# Designing a minibinder for a spectrin PH domain

The target is the PH domain of human spectrin beta chain, non-erythrocytic 2.

Target sequence: QEQMEGMLCRKQEMEAFGKKAANRSWQNVYCVLRRGSLGFYKDAKAASAGVPYHGEVPVSLARAQGSVAFDYRKRKHVFKLGLQDGKEYLFQAKDEAEMSSWLRVVNAAIA

Starting minibinder: QELTAEEQDAEAAEEFLEDLYEETGGRASPAETQRRLERHLQEKRAHRRRSRERDALMDEAFDRLGEEGAARFYQRYLA

Backbone model:
Amino acid sequence: QEQMEGMLCRKQEMEAFGKKAANRSWQNVYCVLRRGSLGFYKDAKAASAGVPYHGEVPVSLARAQGSVAFDYRKRKHVFKLGLQDGKEYLFQAKDEAEMSSWLRVVNAAIA
Amino acid sequence: QELTAEEQDAEAAEEFLEDLYEETGGRASPAETQRRLERHLQEKRAHRRRSRERDALMDEAFDRLGEEGAARFYQRYLA
């Protein structure tokens, strides 16, 4: 029963089927990991109300892969999440401890 | 740590130019590059404006209607 939530800075690199995302900007999003899915919201208030970030439905972590983004050098404390359908995100945490905590919980939810 | 509009444009421009160089092998003309970059930045600015407008609308819905009311408002008018 892996659960975690909090603000991260998110960059979507790939859309489904391995296509570069149309909007690859970094944006602050409130992330909620629950029931094997990761939901995105403007802030905690929106998450509580179920109002999604830009209409995005939660993404499934089934068969996803989470790892430190070693090859991304423009920002520190960045991890990568690759989804089964080919979507790919980078997430920046505020520090190394937060990044490690997110990766631990994400990878536990994947397993 | 929210970026200024100028910083957001700079990040978008850098990434767009990297993508364009990769796509074209460096063969896009300066004029074509400038035209495509300006269009891309205008699209990004428009997207940011719409996002801010939606955020303001939802902020008002939360203020006036509370959590459940804002959720119903979203479902009826924005979903």

All structures and outcomes here are computed rather than measured, and real binding may differ.

## 1. Mutant E2H/D19E

Should E2H/D19E be avoided?

Prediction: Yes, binding drops, so the starting design remains the current lead.

In the binder's first helix, Asp19 forms salt bridges with target Lys20 and Arg24. The longer Glu19 pairs only with Arg24, and binder Glu22 also loses Lys20. Side-chain length may matter here as well as charge, although binder His2, a loop residue without a lasting contact, could contribute.

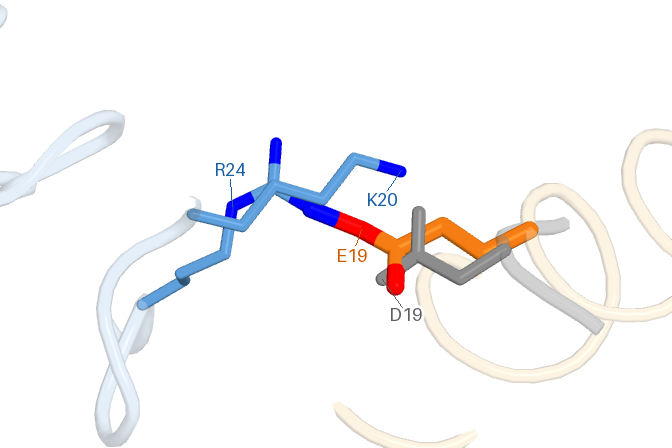
D19E beside target Lys20 and Arg24, with the old side chain gray, the new one orange and target residues blue. The close-ups each come from a single predicted structure, whose polar contacts are dashed; only those that persist from model to model count as bonds in the text.

## 2. Mutant E6P/E15V/S51D

In which direction, if any, does E6P/E15V/S51D move binding?

Prediction: Downward; binding deteriorates.

Binder Val15, in the first helix, still rests against target Arg24 but cannot form glutamate's salt bridges to Lys11 and Arg24. Binder Asp51 preserves serine's hydrogen bond to target His54. The lost charge pairing may contribute, as may proline disturbing the helix at binder position 6, which has no regular target partner.

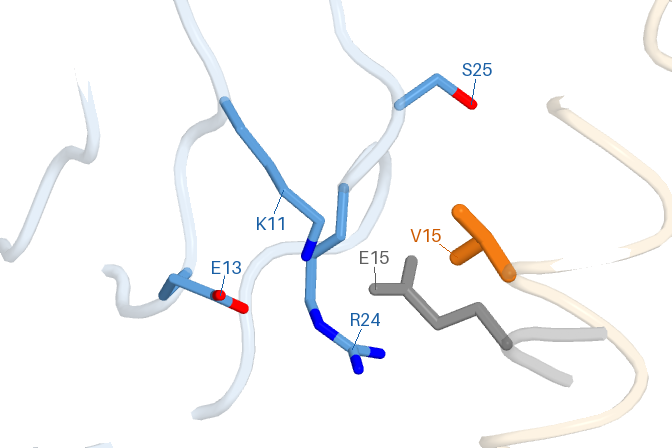
E15V with target Lys11, Glu13, Arg24 and Ser25.

## 3. Mutant S51N/R54L/Y74T

Is S51N/R54L/Y74T neutral as far as binding goes?

Prediction: No, it is strongly detrimental.

In the binder's third helix, Tyr74 covers target Val51 and Pro52, whereas the smaller threonine reaches only Val51. Binder Met58 also loses that valine. Binder Leu54 gains contact with target His54, but binder Asn51 gives up serine's hydrogen bond to it. Poorer coverage of the nonpolar target loop is a plausible cause.

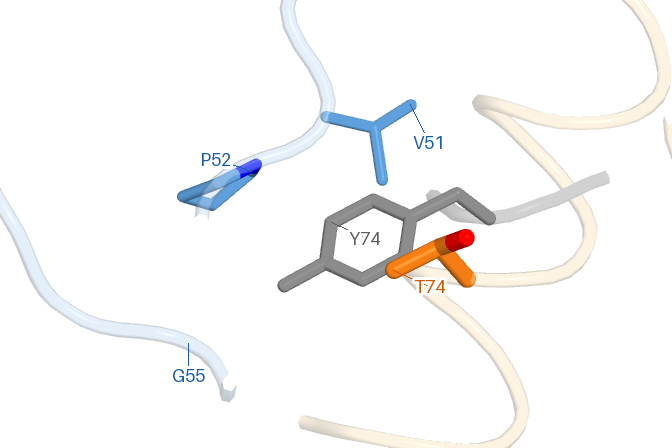
Y74T with target Val51, Pro52 and Gly55.

## 4. Mutant K44Q/H47Q/E67L

Following K44Q/H47Q/E67L, how does the binder compare with the current lead?

Prediction: It binds slightly better and becomes the current lead.

On the binder's second helix, the hydrogen bond to target Asn23 passes from Lys44 to Gln47. On its third, Leu67 sits against target Ser48 and Ala49 without glutamate's hydrogen bonds. Leucine can suit such a small, partly nonpolar surface, but the modest gain cannot be assigned to any one substitution.

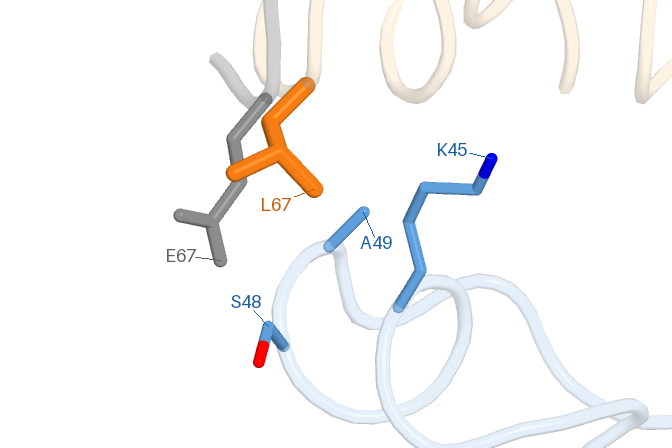
E67L with target Lys45, Ser48 and Ala49.

## 5. Mutant E15D/E18Q/L67V

In short, what is the expected effect of E15D/E18Q/L67V?

Prediction: Little effect on binding; the current lead stays.

Binder Asp15 retains the salt bridges to target Lys11 and Arg24. Binder Gln18 loses the bridge to target Lys74, suggesting that this pairing is dispensable. Binder Val67 keeps target Ala49 but no longer reaches Ser48.

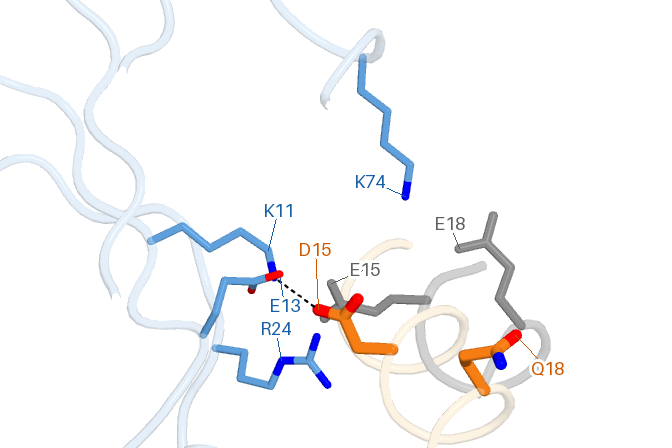
E15D/E18Q with target Lys11, Glu13, Arg24 and Lys74.

## 6. Mutant E14D/E18Q/L67D

E14D/E18Q/L67D: keep or toss?

Prediction: Toss; binding worsens.

Binder Asp67 only grazes the target helix where leucine sits snugly. Binder Asp14 and Gln18 find no stable partners, and binder Glu11 loses its salt bridge to target Arg75. Since mutant 5 tolerates E18Q, suspicion falls on the other substitutions, particularly the short, charged aspartate at 67.

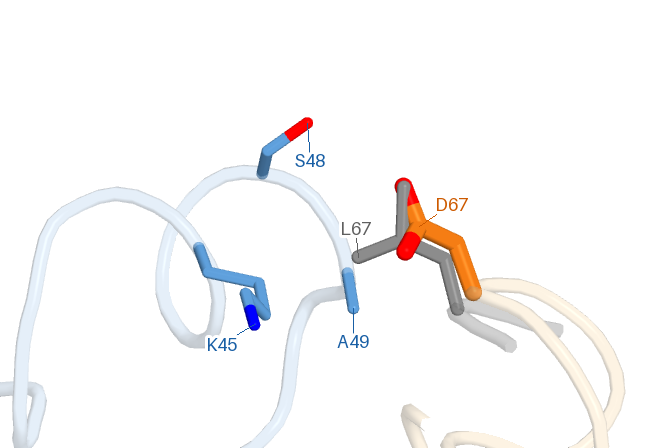
L67D with target Lys45, Ser48 and Ala49.

## 7. Mutant S51Y/A71Y

Should S51Y/A71Y be avoided?

Prediction: No, it boosts binding, and this mutant becomes the current lead.

Tyr51, in the binder's second helix, lies against target His54 in place of serine's hydrogen bond. In the third helix, binder Ala71 touches target Ala49, while its tyrosine replacement reaches Gly50 and Val51. Binder Phe62 also gains target Val51. Broader aromatic coverage of this loop probably helps, though neither tyrosine is tested alone.

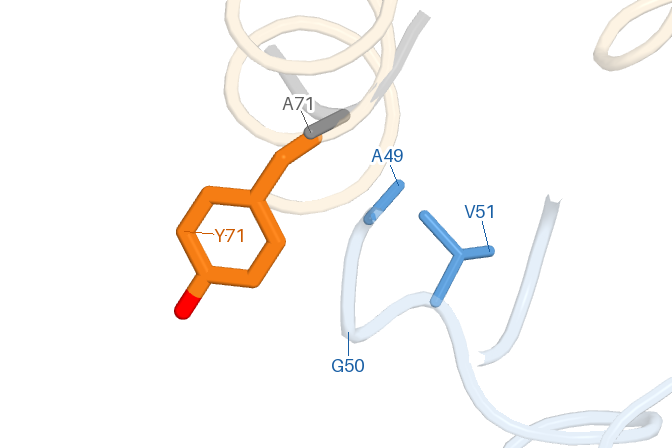
A71Y with target Ala49, Gly50 and Val51.

## 8. Mutant E15Q/L67M

Which way, if either, does binding shift with E15Q/L67M?

Prediction: There is no clear shift, and the current lead stands.

Binder Gln15 gives up its salt bridges but hydrogen-bonds to target Lys11 and still leans on Arg24. Binder Met67 adds target Ser48 to leucine's contacts with Lys45 and Ala49. Charge at binder position 15 thus seems optional, perhaps because removing it also eases repulsion from target Glu13.

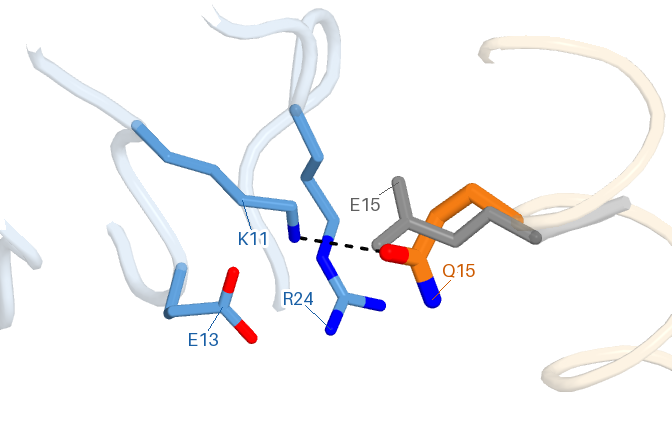
E15Q with target Lys11, Glu13 and Arg24.

## 9. Mutant E7Q/E15D/Q44R

Is E7Q/E15D/Q44R a neutral change?

Prediction: No, it is detrimental to binding.

Binder Arg44 hydrogen-bonds to target Asn23 and Ser25 instead of the Ala22 backbone, while binder Gln47 loses its bond to Asn23. Binder Asp15 bridges only to target Lys11, and the binder's salt bridges from Glu11 to target Arg75 and from Glu18 to target Lys74 disappear. Binder position 7 stays unengaged. The new hydrogen bonds apparently fail to repay these losses.

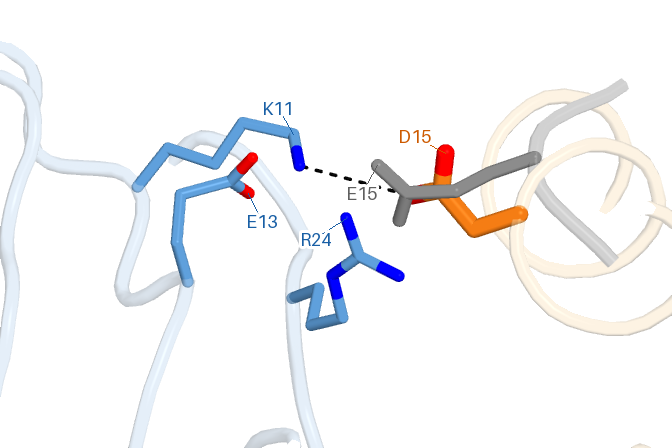
E15D with target Lys11, Glu13 and Arg24.

## 10. Mutant T4S/Y51D/L67E

After T4S/Y51D/L67E, how does the binder measure up to the current lead?

Prediction: It binds comparably and is not carried forward.

Binder Asp51 still touches target His54, binder Glu67 regains its hydrogen bond to target Ser48, and binder loop position 4 remains out of contact. Binder Arg54 and Asp55 gain hydrogen bonds to target His54, possibly offsetting bonds lost at target Lys20, Ala22 and Asn23. Neither Tyr51 nor Leu67 looks indispensable to the binder.

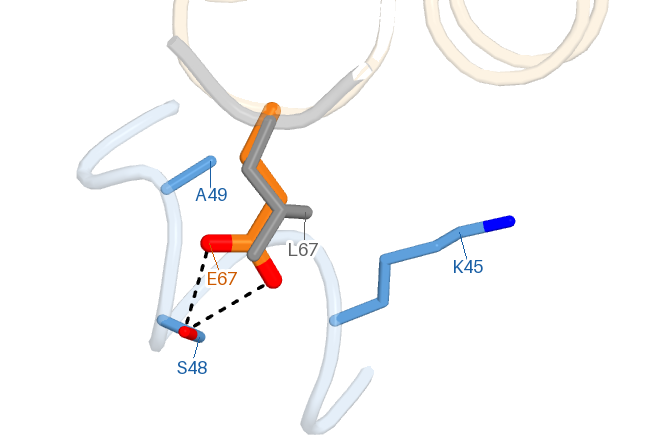
L67E with target Lys45, Ser48 and Ala49.

## 11. Mutant L3W/D19Q/Y74Q

Briefly, what should L3W/D19Q/Y74Q do to binding?

Prediction: It is expected to diminish binding.

Binder Trp3, in a loop, settles against target Trp26 and Arg75. However, binder Gln19 replaces aspartate's salt bridges with a hydrogen bond to target Lys20, and binder Gln74 trades ring contact with target Val51 and Pro52 for a bond to the Pro52 backbone. Salt bridges to target Lys74 and Arg75 also go. These losses seem to outweigh the tryptophan's added surface.

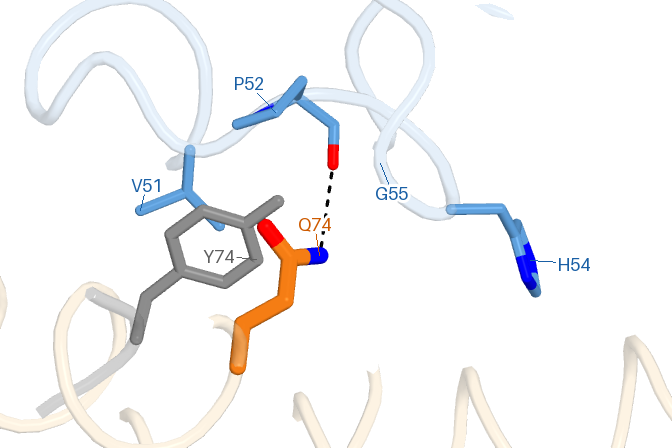
Y74Q with target Val51, Pro52, His54 and Gly55.

## 12. Mutant Q8N/E15D/Y21L

Do we keep or toss Q8N/E15D/Y21L?

Prediction: Toss; binding weakens.

All three substitutions lie in the binder's first helix. Asp15 keeps the salt bridges to target Lys11 and Arg24, binder Asn8 merely brushes target Ser25 and Trp26, and binder position 21 has no lasting contact before or after. The contacts do not explain this decline.

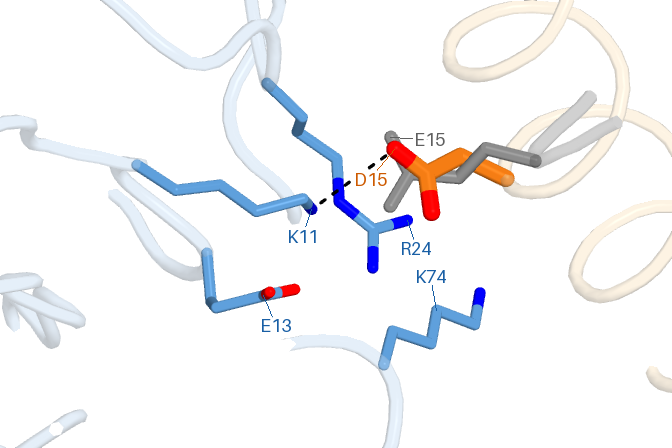
E15D with target Lys11, Glu13, Arg24 and Lys74.

## 13. Mutant E11D/D19Q/Y51Q

Should we avoid E11D/D19Q/Y51Q?

Prediction: Yes, binding drops sharply.

Binder Asp11 preserves the bridge to target Arg75, and binder Gln51 stays against target His54, adding a hydrogen bond. Binder Gln19 touches target Lys20 but forfeits the salt bridges to Lys20 and Arg24, and hydrogen bonds to target Ala22 and Asn23 vanish. With mutants 1 and 11, this suggests that binder Asp19 matters, although it never changes alone.

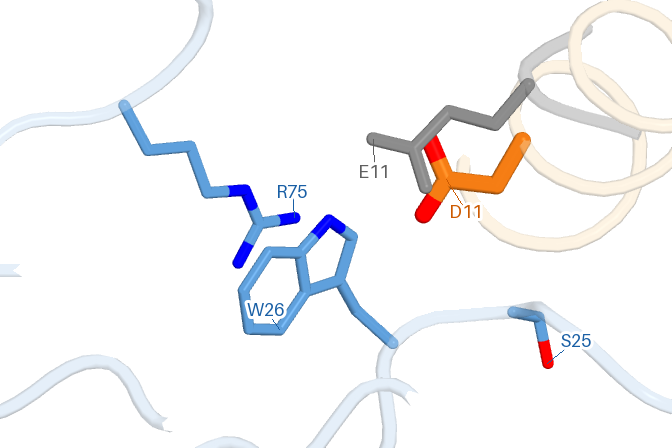
E11D with target Ser25, Trp26 and Arg75.

## 14. Mutant A28L/P30A

Does A28L/P30A move binding up, down or neither?

Prediction: Neither, to any clear degree; the current lead is retained.

Binder position 28 lies in a loop and position 30 in the second helix. Neither engages the target before or after substitution, which fits the outcome.

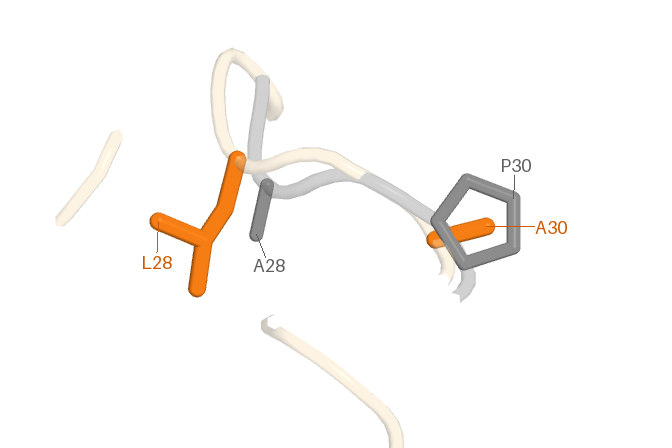
A28L/P30A, with no target residue near enough to be drawn.

## 15. Mutant D55Y/Y74W

Is D55Y/Y74W neutral for binding?

Prediction: No, it is highly detrimental.

In the binder's second helix, Tyr55 gains contact and hydrogen bonding with target His54 but sacrifices aspartate's salt bridge to target Lys42. Binder Trp74 still covers target Val51 and Pro52, while contacts with target Ala22, Asn23 and Arg24 thin out. The lost charge may be responsible, or the larger rings may alter how the binder sits.

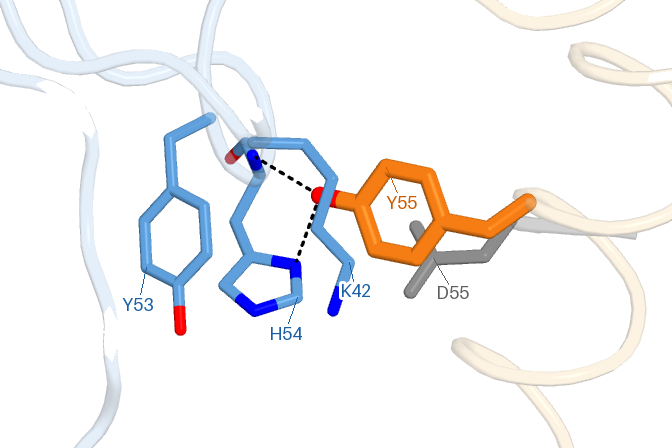
D55Y with target Lys42, Tyr53 and His54.

## 16. Mutant E14W/E15Q/D55Y

Following E14W/E15Q/D55Y, how does binding compare with that of the current lead?

Prediction: It is far worse.

Binder Trp14, Gln15 and Tyr55 remain in touch with the target, but the acids' salt bridges to target Lys74, Lys11, Arg24 and Lys42 are gone. Mutant 8 tolerates E15Q, whereas D55Y again accompanies a large decline. That makes it a likely contributor, perhaps compounded by removing so much negative charge opposite a basic surface.

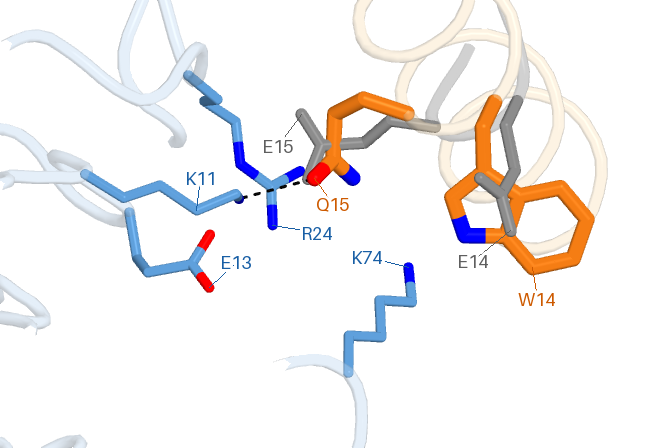
E14W/E15Q with target Lys11, Glu13, Arg24 and Lys74.

## 17. Mutant E15D/Q44R/D63E

What effect is expected from E15D/Q44R/D63E?

Prediction: Diminished binding.

Binder Arg44 again exchanges the target Ala22 backbone for Asn23 and Ser25. Binder Asp15 pairs with target Lys11 and Lys74, leaving Arg24, and binder Glu14 and Glu22 lose their salt bridges. Binder position 63 has no stable partner either way. As in mutant 9, arginine may unsettle the first helix's charge pairing, though E15D accompanies it each time.

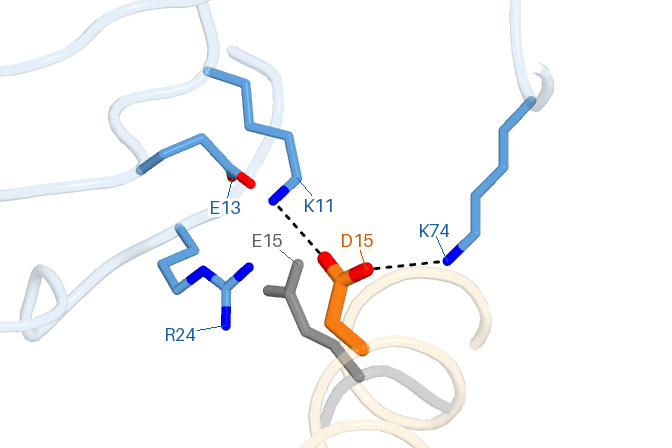
E15D with target Lys11, Glu13, Arg24 and Lys74.

## 18. Mutant R54E/E60A/R76E

R54E/E60A/R76E: keep or toss?

Prediction: Keep; binding improves, making this the current lead.

In the binder's second helix, Glu54 rests on and hydrogen-bonds to target His54, where arginine has no lasting contact. Binder Asp55 also bonds to that histidine, and binder Tyr51 gains target Tyr53. Binder positions 60 and 76 remain unengaged. Both the local fit and a more negative overall charge could help; their effects are not separated.

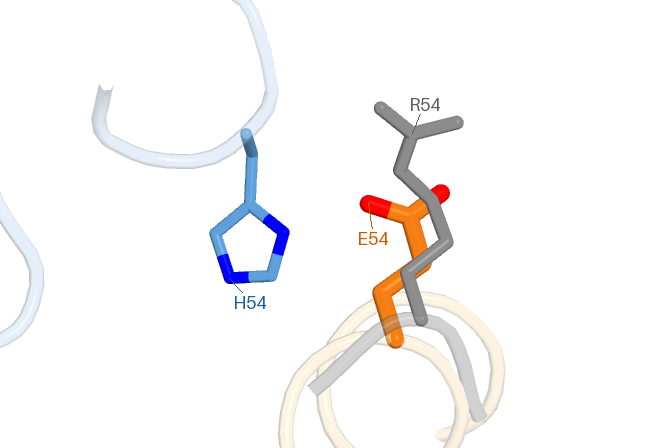
R54E with target His54.

## 19. Mutant E7Q/E15D/Y51R

Should E7Q/E15D/Y51R be avoided?

Prediction: Not necessarily; it is about neutral, and the current lead stays.

Binder Arg51 remains against target His54 and exchanges contact with Tyr53 for a hydrogen bond to target Gln27. Binder Asp15 keeps glutamate's salt bridges, and binder position 7 still has no partner. These contacts may cushion the loss of binder Glu22's bridge to target Lys20.

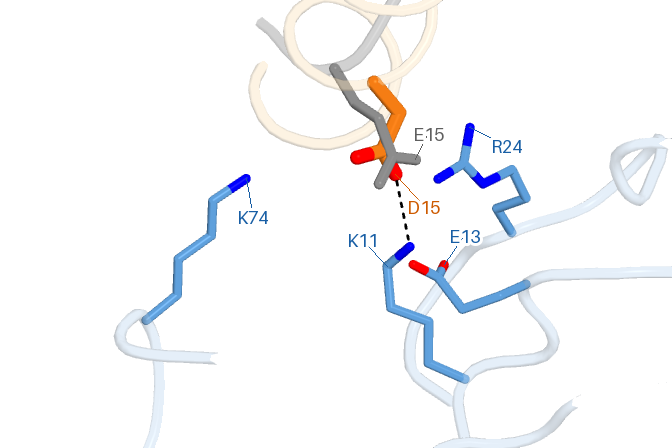
E15D with target Lys11, Glu13, Arg24 and Lys74.

## What this target wants from a binder

The best design is mutant 18, which accumulates K44Q/H47Q/S51Y/R54E/E60A/E67L/A71Y/R76E. Its interface is confidently modelled, and it is predicted to bind far better than the start.

Final sequence: QELTAEEQDAEAAEEFLEDLYEETGGRASPAETQRRLERHLQEQRAQRRRYREEDALMDAAFDRLGLEGAYRFYQEYLA

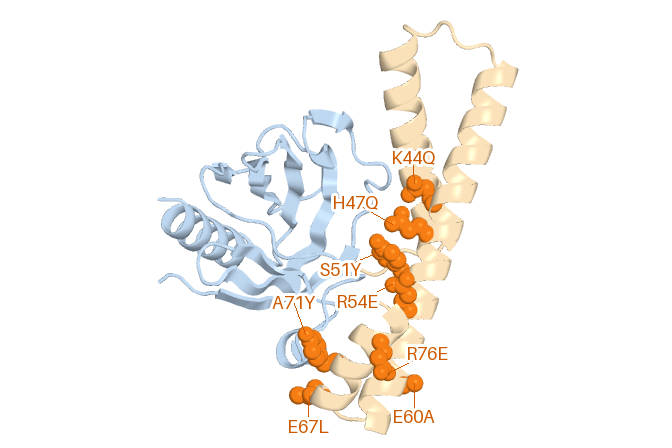
The whole final complex, with the target pale blue, the binder pale orange and side chains that differ from the start as orange spheres.

The predictions favor an acidic first helix facing the target's basic residues. Binder Asp19, paired with target Lys20 and Arg24, is the clearest preference there. Binder Glu11, Glu15 and Glu22 extend the pairing, and position 15 can accept aspartate or glutamine in some combinations.

On the second helix, they favor neutral, polar Gln44 and Gln47 beside target Ala22 and Asn23, and acidic binder Glu54 and Asp55 around target His54, with Asp55 also bridging to target Lys42. Binder Tyr51 covers target Tyr53 and His54, though aspartate and arginine also appear there in comparable designs.

Over target Ala49 to Pro52, they favor nonpolar and aromatic coverage from binder Met58, Phe62, Tyr71 and Tyr74. Binder position 67 is more permissive, accommodating leucine, valine, methionine or glutamate.

The predictions argue against replacing binder Asp19 or Tyr74, even with similar residues, and against tyrosine at 55, arginine at 44 or aspartate at 67. Because every mutant combines substitutions, these preferences for individual positions remain inferences.